User: Which surface of the target, a DUF3227 domain-containing protein from the DPANN group, does this minibinder cover?

Target: MELKIKIIIEILGSPKEHVEKTINGVMEELEKREIKILKKEVNKPKEVEKFFSTFADVEFECKDWDVLIDICFDFMPSVVEIIEPLELKFEGKKMEELLNDLLAKLHKNSMMMRNLHAENVQMKRELGRENG

Starting binder: SRRERLRRALREILKELEELREKAKKGEATDEEVEEVVSKAFDVIADVMGEDGEFAMPGGFEHAPSAYNKLSSLVAAVEYLLAQ

Computed backbone of the complex, before any changes:
Amino acid sequence: MELKIKIIIEILGSPKEHVEKTINGVMEELEKREIKILKKEVNKPKEVEKFFSTFADVEFECKDWDVLIDICFDFMPSVVEIIEPLELKFEGKKMEELLNDLLAKLHKNSMMMRNLHAENVQMKRELGRENG
Amino acid sequence: SRRERLRRALREILKELEELREKAKKGEATDEEVEEVVSKAFDVIADVMGEDGEFAMPGGFEHAPSAYNKLSSLVAAVEYLLAQ
């Protein structure tokens, strides 16, 4: 199945130069995925309150929902639009597979977050940075 | 300590964001309520990030499909900062 997708990847941060480097790095990583990029527009950072905001608008084709789901988890776009197909039909088994793949990714991220938190607490103790 | 006060502020804004997100899911959040809580959330995040560090986070802050999605992005950002 061929999917035509549009995403917006938005980055909020500081300083301006870091935001620019981040969105460009994100685009470099996105271009390595199993997709065909049809259009892309990377915008310059603009000031928002005390931060800088930028976004990339990307239209691409991919073969499989697995690729799209991976992109959504790895790049966390703010908007995902399915341009084609306009209508979707799923056998229940296919939907079950997609949901179980999503659950596996959520469990993995949850475990990683717990591990990183434990490491952060340990490093803060070793550096003397806890509570001021 | 300053760190403890900032983490308390993060937990407080997280609660406000989550409550307003539920209102937004029901179509009951006004634009004014959303703007106020979003602005407050940015102030807390700015206090936590301070002047020192570089940071960059993904999210739907300006291009969210709905108030629900915008508030969800801020919940994720605050949760990330609380995990630091």
């Amino acid at each position: 199945m061929e999917l035509k997708i549009k995403i917006i990847i938005e980055i909020l941060g500081s300083p301006k130069e870091h935001v620019e480097k981040t969105i460009n790095g994100v685009m470099e990583e996105l271009e390595k995925r199993e997709i065909k990029i049809l259009k892309k527009e990377v915008n310059k950072p603009k000031e928002v309150e005390k931060f800088f905001s930028t976004f990339a608008d990307v239209e691409f084709e991919c073969k499989d929902w697995d690729v799209l789901i991976d992109i959504c988890f790895d790049f966390m776009p703010s908007v995902v639009e399915i341009i084609e197909p306009l209508e979707l039909k799923f056998e229940g088994k296919k939907m079950e597979e997609l949901l179980n793949d999503l659950l596996a990714k959520l469990h993995k991220n949850s475990m990683m977050m717990r591990n990183l938190h434990a490491e952060n607490v340990q490093m803060k103790r070793e550096l003397g940075r806890e509570n001021g | 300590s300053r760190r403890e006060r900032l983490r308390r502020a993060l937990r407080e804004i997280l609660k406000e964001l989550e409550e307003l997100r539920e209102k937004a899911k029901k179509g009951e959040a006004t634009d004014e309520e959303v703007e106020e809580v979003v602005s407050k959330a940015f102030d807390v995040i700015a206090d936590v990030m301070g002047e020192d560090g570089e940071f960059a986070m993904p999210g739907g802050f300006e291009h969210a499909p709905s108030a629900y999605n915008k508030l969800s992005s801020l919940v994720a950002a605050v949760e990330y900062l609380l995990a630091q």

Advisor: It covers an exposed strand edge and its flanks. A short binder strand and the following loop form backbone hydrogen bonds with target E10, L12 and S14, while the binder's second helix rests against target F51. All structures and binding effects here come from computation rather than measurement. Each trial is compared with the template, meaning the best design so far.

User: Would F42L with M57H hurt how this binder sticks to the target?

Advisor: No, the pair is predicted to help. In the second helix, binder F42 touches target L12 and F51, whereas the smaller leucine keeps only F51. On the binder strand, histidine retains methionine's backbone hydrogen bond to target L12. Elsewhere, binder S39 gains a hydrogen bond to target E49. Neither mutation can take the credit alone, and both enter the template.

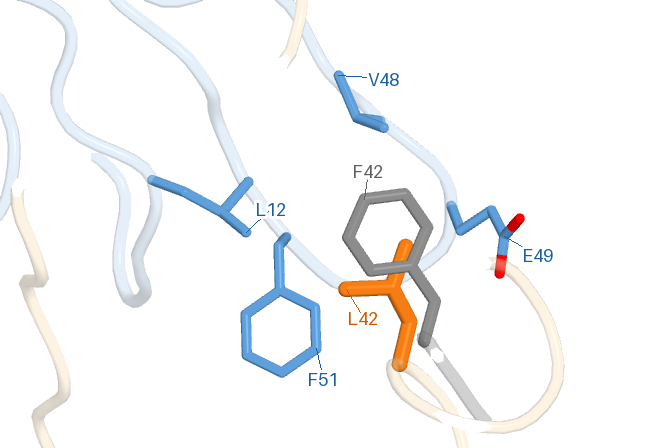
F42L beside target L12, V48, E49 and F51, with the old side chain gray, the new one orange and target residues blue. Only one of the repeated predictions is pictured each time, with dashes for its possible hydrogen bonds; some don't hold up in repeat predictions, and the text doesn't count them.

User: P58E: good idea or bad idea for binding?

Advisor: Bad idea; predicted binding drops. Binder P58, on the strand, lies against target M76, while glutamate touches target I11 instead. A charge probably suits these nonpolar neighbors less well than proline's ring, which also restrains the backbone.

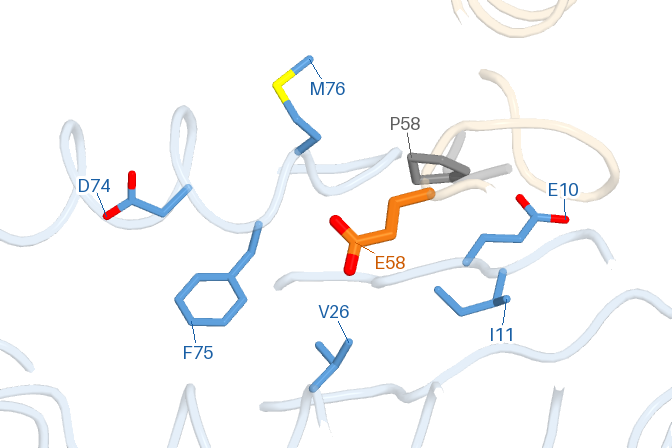
P58E among target I11, F75 and M76.

User: Would you expect I45M to help this binder engage the target?

Advisor: Yes, it is expected to help. Both side chains reach from the second helix to target F51, and binder M49 now meets that ring too. Flexible, unbranched methionine may let the helix settle around it more comfortably. I45M joins the template.

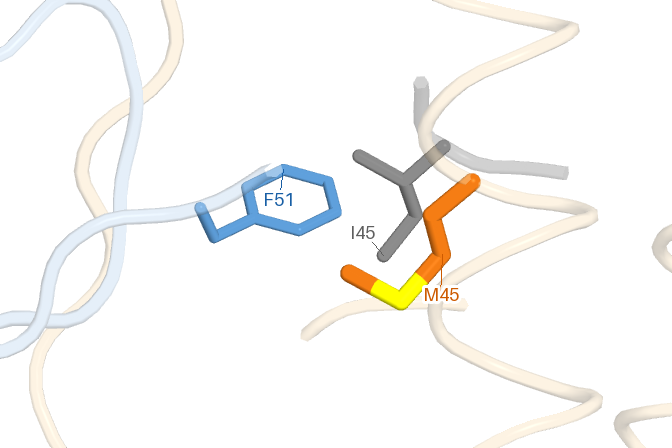
I45M next to target F51.

User: If we introduced P58E into this updated template, should we expect the binder to improve?

Advisor: No, expect a steep decline. Proline again sits against target M76, but the variant cannot be placed reliably, so its contacts are unknown. Losing that nonpolar contact is a plausible cause, though uncertain.

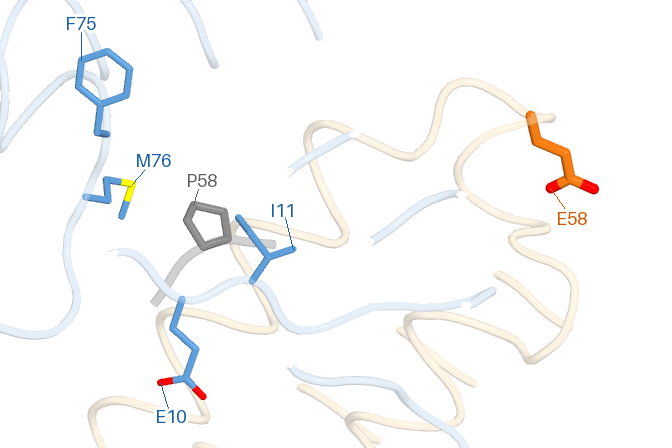
P58E near target I11, F75 and M76, with the variant laid onto the template's pose.

User: Would L42R weaken the binder's hold?

Advisor: Yes, it's predicted to. Binder L42 touches target E49 and F51 in this template, and arginine touches target V48 and F51. It forms no salt bridge with nearby E49, so it may bring an uncompensated charge to a largely hydrophobic patch. Leucine stays.

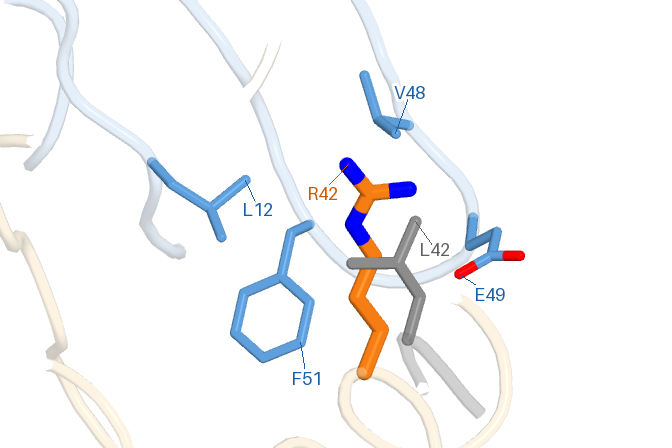
L42R alongside target V48, E49 and F51.

User: E54D together with E62L: good or bad for binding?

Advisor: Bad; computed binding falls sharply. Both are binder loop positions. Aspartate at 54 keeps the contacts with target P15 and H18. Leucine at 62 keeps the backbone hydrogen bond to target E10 and the contact with target V48, but removes a negative charge. Binder F55 also loses touch with target L12. This trial cannot apportion the loss between the mutations, and neither is kept.

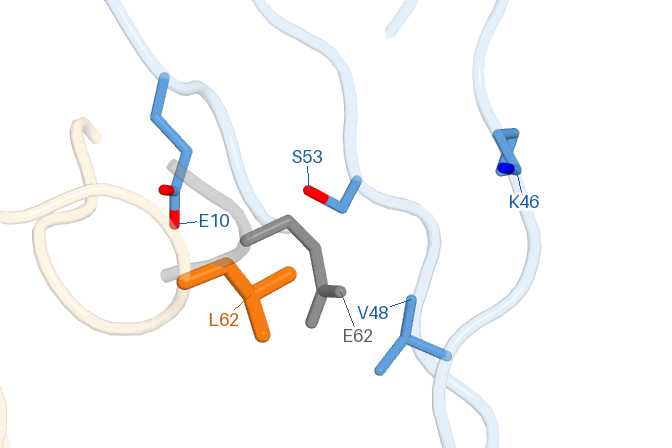
E62L with target E10, K46, V48 and S53.

User: Would you expect G60N to help engagement?

Advisor: No, it is predicted to hinder it greatly. Binder G60, in the loop after the strand, only grazes target E10 and S78. Asparagine leans on S78, but binder F55 loses target L12 and binder P58 loses target M76. The loop may need glycine's small size or backbone freedom to keep the strand seated.

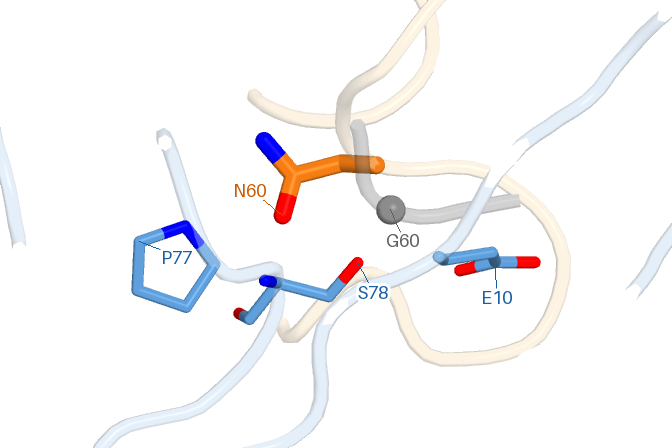
G60N near target E10, P77 and S78.

User: If we introduced E62N, should we expect an improvement?

Advisor: No, expect a large decline. Asparagine keeps the loop's backbone bond to target E10, gives up target V48 and adds hydrogen bonds to target E10 and S53. Those contacts don't readily explain so large a loss. As with leucine here, the negative charge is gone, which may matter more than extra hydrogen bonds.

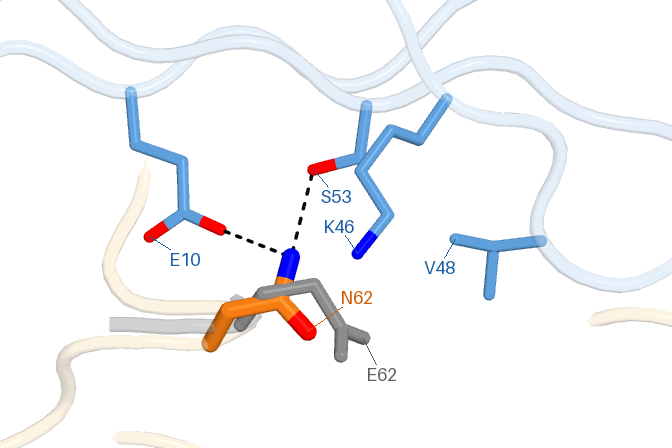
E62N beside target E10, K46, V48 and S53.

User: Would A56G with A64V hurt how the binder sticks?

Advisor: Yes, they're predicted to hurt badly. In the template, A56 on the binder strand rests on target T22, and A64 in the binder loop just brushes target E10. The variant has no dependable modelled position. Glycine might loosen the strand, or valine might crowd the loop, but their effects can't be separated.

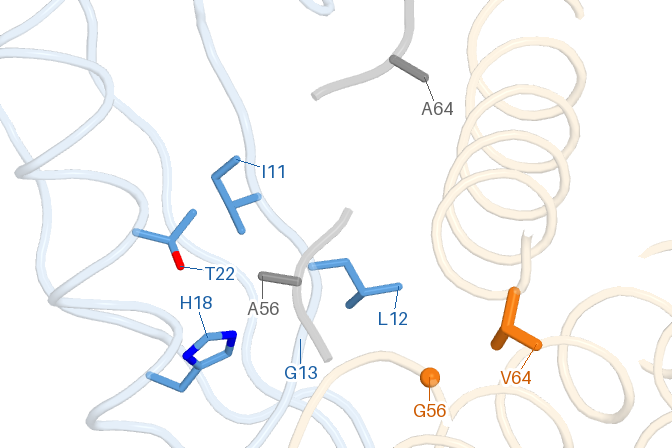
The A56G and A64V variant laid onto the template's pose, near target I11, L12, H18 and T22.

User: Is A83L a good or bad idea for binding?

Advisor: Neither, really. Predicted binding holds about steady. Binder A83, near the end of the third helix, skims target N120. Leucine also reaches toward target M113 and L116, but every contact remains glancing, probably burying too little surface to matter. The template keeps alanine.

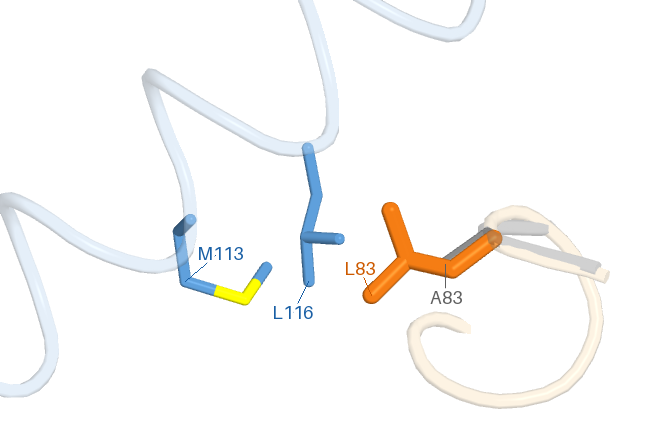
A83L near target M113 and L116, with the old binder laid onto the new pose.

User: Would you expect F61R to help the binder engage?

Advisor: No, modelled engagement is far poorer. Binder F61 lays its ring against target E10 and L12. Arginine preserves the loop's backbone hydrogen bond to E10 but loses both packing contacts, suggesting that this spot needs a hydrophobic cover over the target strand.

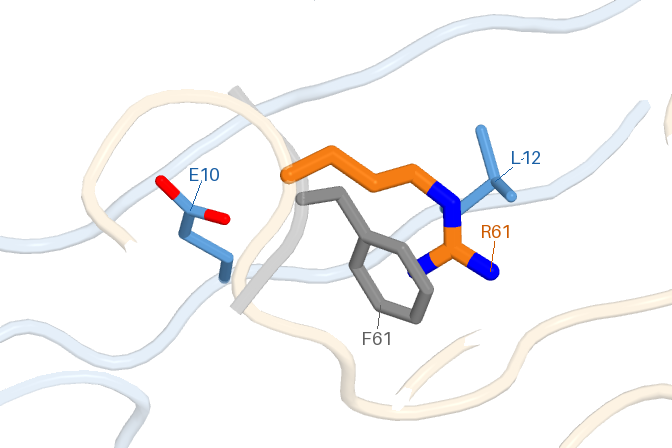
F61R next to target E10 and L12.

User: With D43V, should we expect the binder to improve?

Advisor: No, expect a decline. Binder D43, in the second helix, forms a salt bridge with target K50 while sitting near the like charge of target E49. Valine makes only faint contact with E49. Losing the bridge seems to outweigh any relief from repulsion.

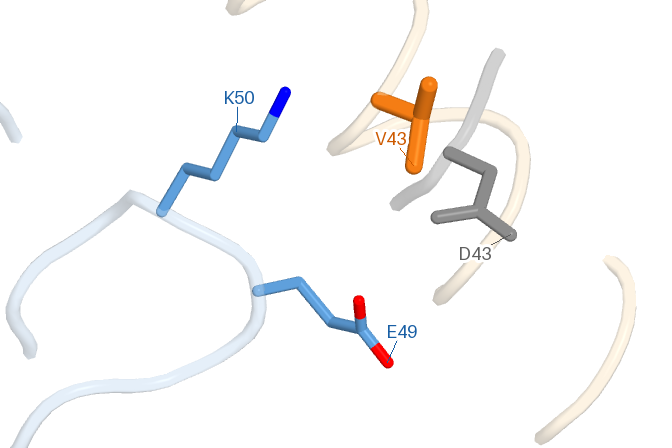
D43V beside target E49 and K50.

User: Would H63N hurt binding?

Advisor: No, the prediction shows no real effect. Binder H63, in the loop, touches target I8, E10 and F55. Asparagine keeps I8, F55 and the backbone bond to E10, and trades packing on E10 for another hydrogen bond. Either polar side chain seems able to do the job, and histidine stays.

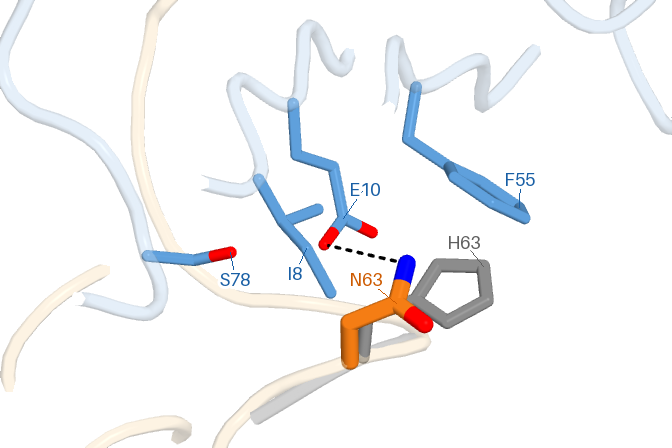
H63N among target I8, E10, F55 and S78.

User: L74R: good idea or bad idea?

Advisor: Bad idea; predicted affinity drops steeply. Binder L74, in the third helix, scarcely reaches target L12, and arginine makes no consistent target contact. The interface contacts don't account for such a drop. Leucine may instead support the binder's own fold, where a charge would be disruptive.

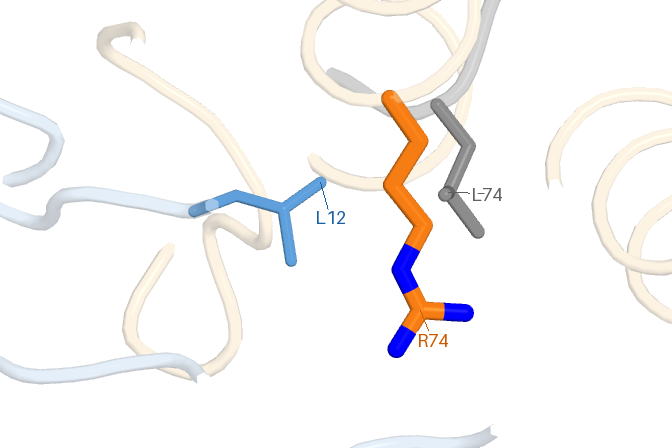
L74R near target L12.

User: Would you expect M49V to help this binder engage the target?

Advisor: Yes, it's predicted to help. At this second-helix position, valine touches target F51 just as methionine does, and binder H63 gains a hydrogen bond to target E10. That bond also appears in variants that fare worse, so it is a weak explanation. Compact valine may simply fit beside the ring with less flexibility to lose. M49V is carried forward.

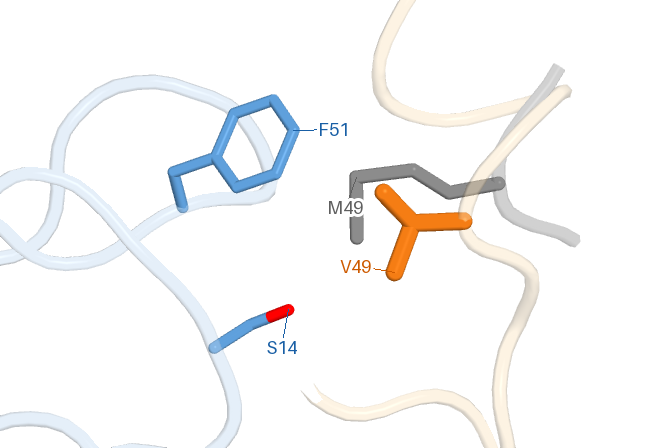
M49V with target S14 and F51.

User: If we introduced D47E and H57E, should we expect an improvement?

Advisor: No, expect a severe decline. Binder position 47, in the second helix, has no lasting target contact with either side chain, and strand position 57 keeps its backbone bond to target L12. The contacts leave the result unexplained. A new charge beside the paired strands could be costly, but neither mutation is tested alone.

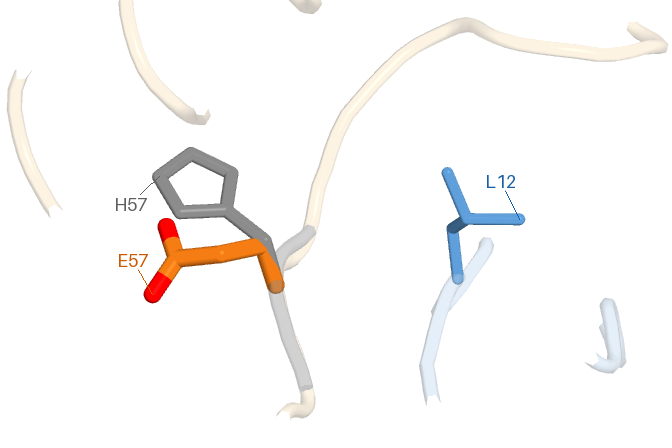
H57E next to target L12.

User: Would F55S in the binder hurt its grip on the target?

Advisor: Yes, a weaker grip is predicted. Binder F55 spreads its ring across target L12, G13 and F51. Serine keeps only the strand's backbone hydrogen bond with target S14. It is probably too small and polar to fill the space between the target strand and target F51.

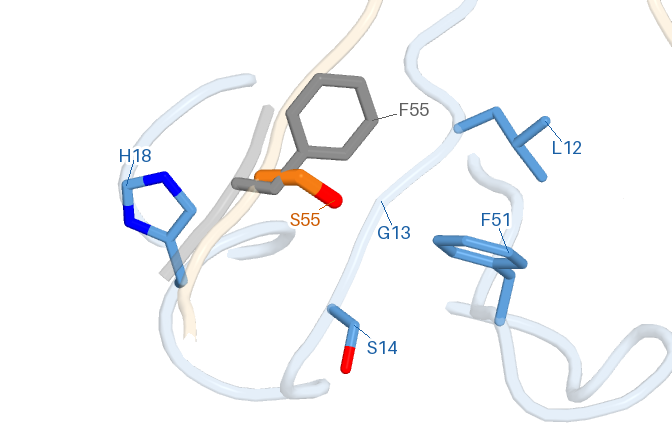
F55S among target L12, G13, S14 and F51.

User: And E62D, good or bad for binding?

Advisor: Neither; computed binding is about the same. Aspartate keeps the loop's backbone bond to target E10, loses target V48 and hydrogen-bonds to target S53, while sitting close to E10's like charge. Since similarly sized asparagine fares far worse, negative charge appears to be what counts. Target K46 could be why, although its salt bridge to binder E62 in the starting design is not evident in this template. Glutamate stays.

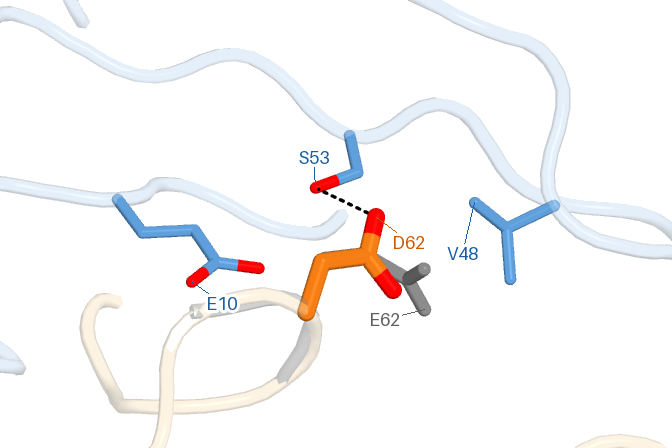
E62D beside target E10, V48 and S53.

User: Which design comes out best overall?

Advisor: The one carrying F42L, I45M, M49V and M57H. Its predicted binding is far better than the starting design's, and its interface is modelled with confidence.

Final binder: SRRERLRRALREILKELEELREKAKKGEATDEEVEEVVSKALDVMADVVGEDGEFAHPGGFEHAPSAYNKLSSLVAAVEYLLAQ

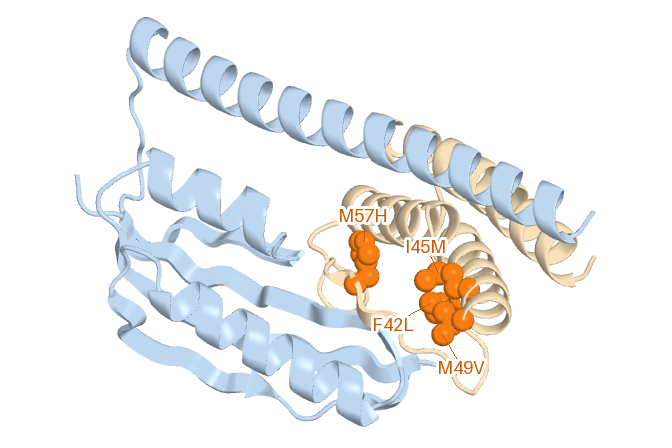
The whole final complex, with the target pale blue, the binder pale orange and side chains that differ from the start as orange spheres.

User: So what does this target want from a binder?

Advisor: The predictions favor a strand and loop that make backbone hydrogen bonds to target E10, L12 and S14, with nonpolar side chains around target F51. On the binder's second helix, that means L42, M45, A46 and V49, with aspartate preferred over valine at 43, near target K50.

Along the binder's strand and loop, they favor aromatic rings at 55 and 61 against target L12, proline at 58 against target M76, glycine at 60 and an acidic residue at 62. Binder position 63 accepts histidine or asparagine, and 83 accepts alanine or leucine.

They disfavor arginine at binder positions 42, 61 and 74, glutamate at 58, serine at 55 and asparagine at 60 or 62. The pairs E54D with E62L, A56G with A64V, and D47E with H57E are also best avoided, though their individual effects remain unresolved.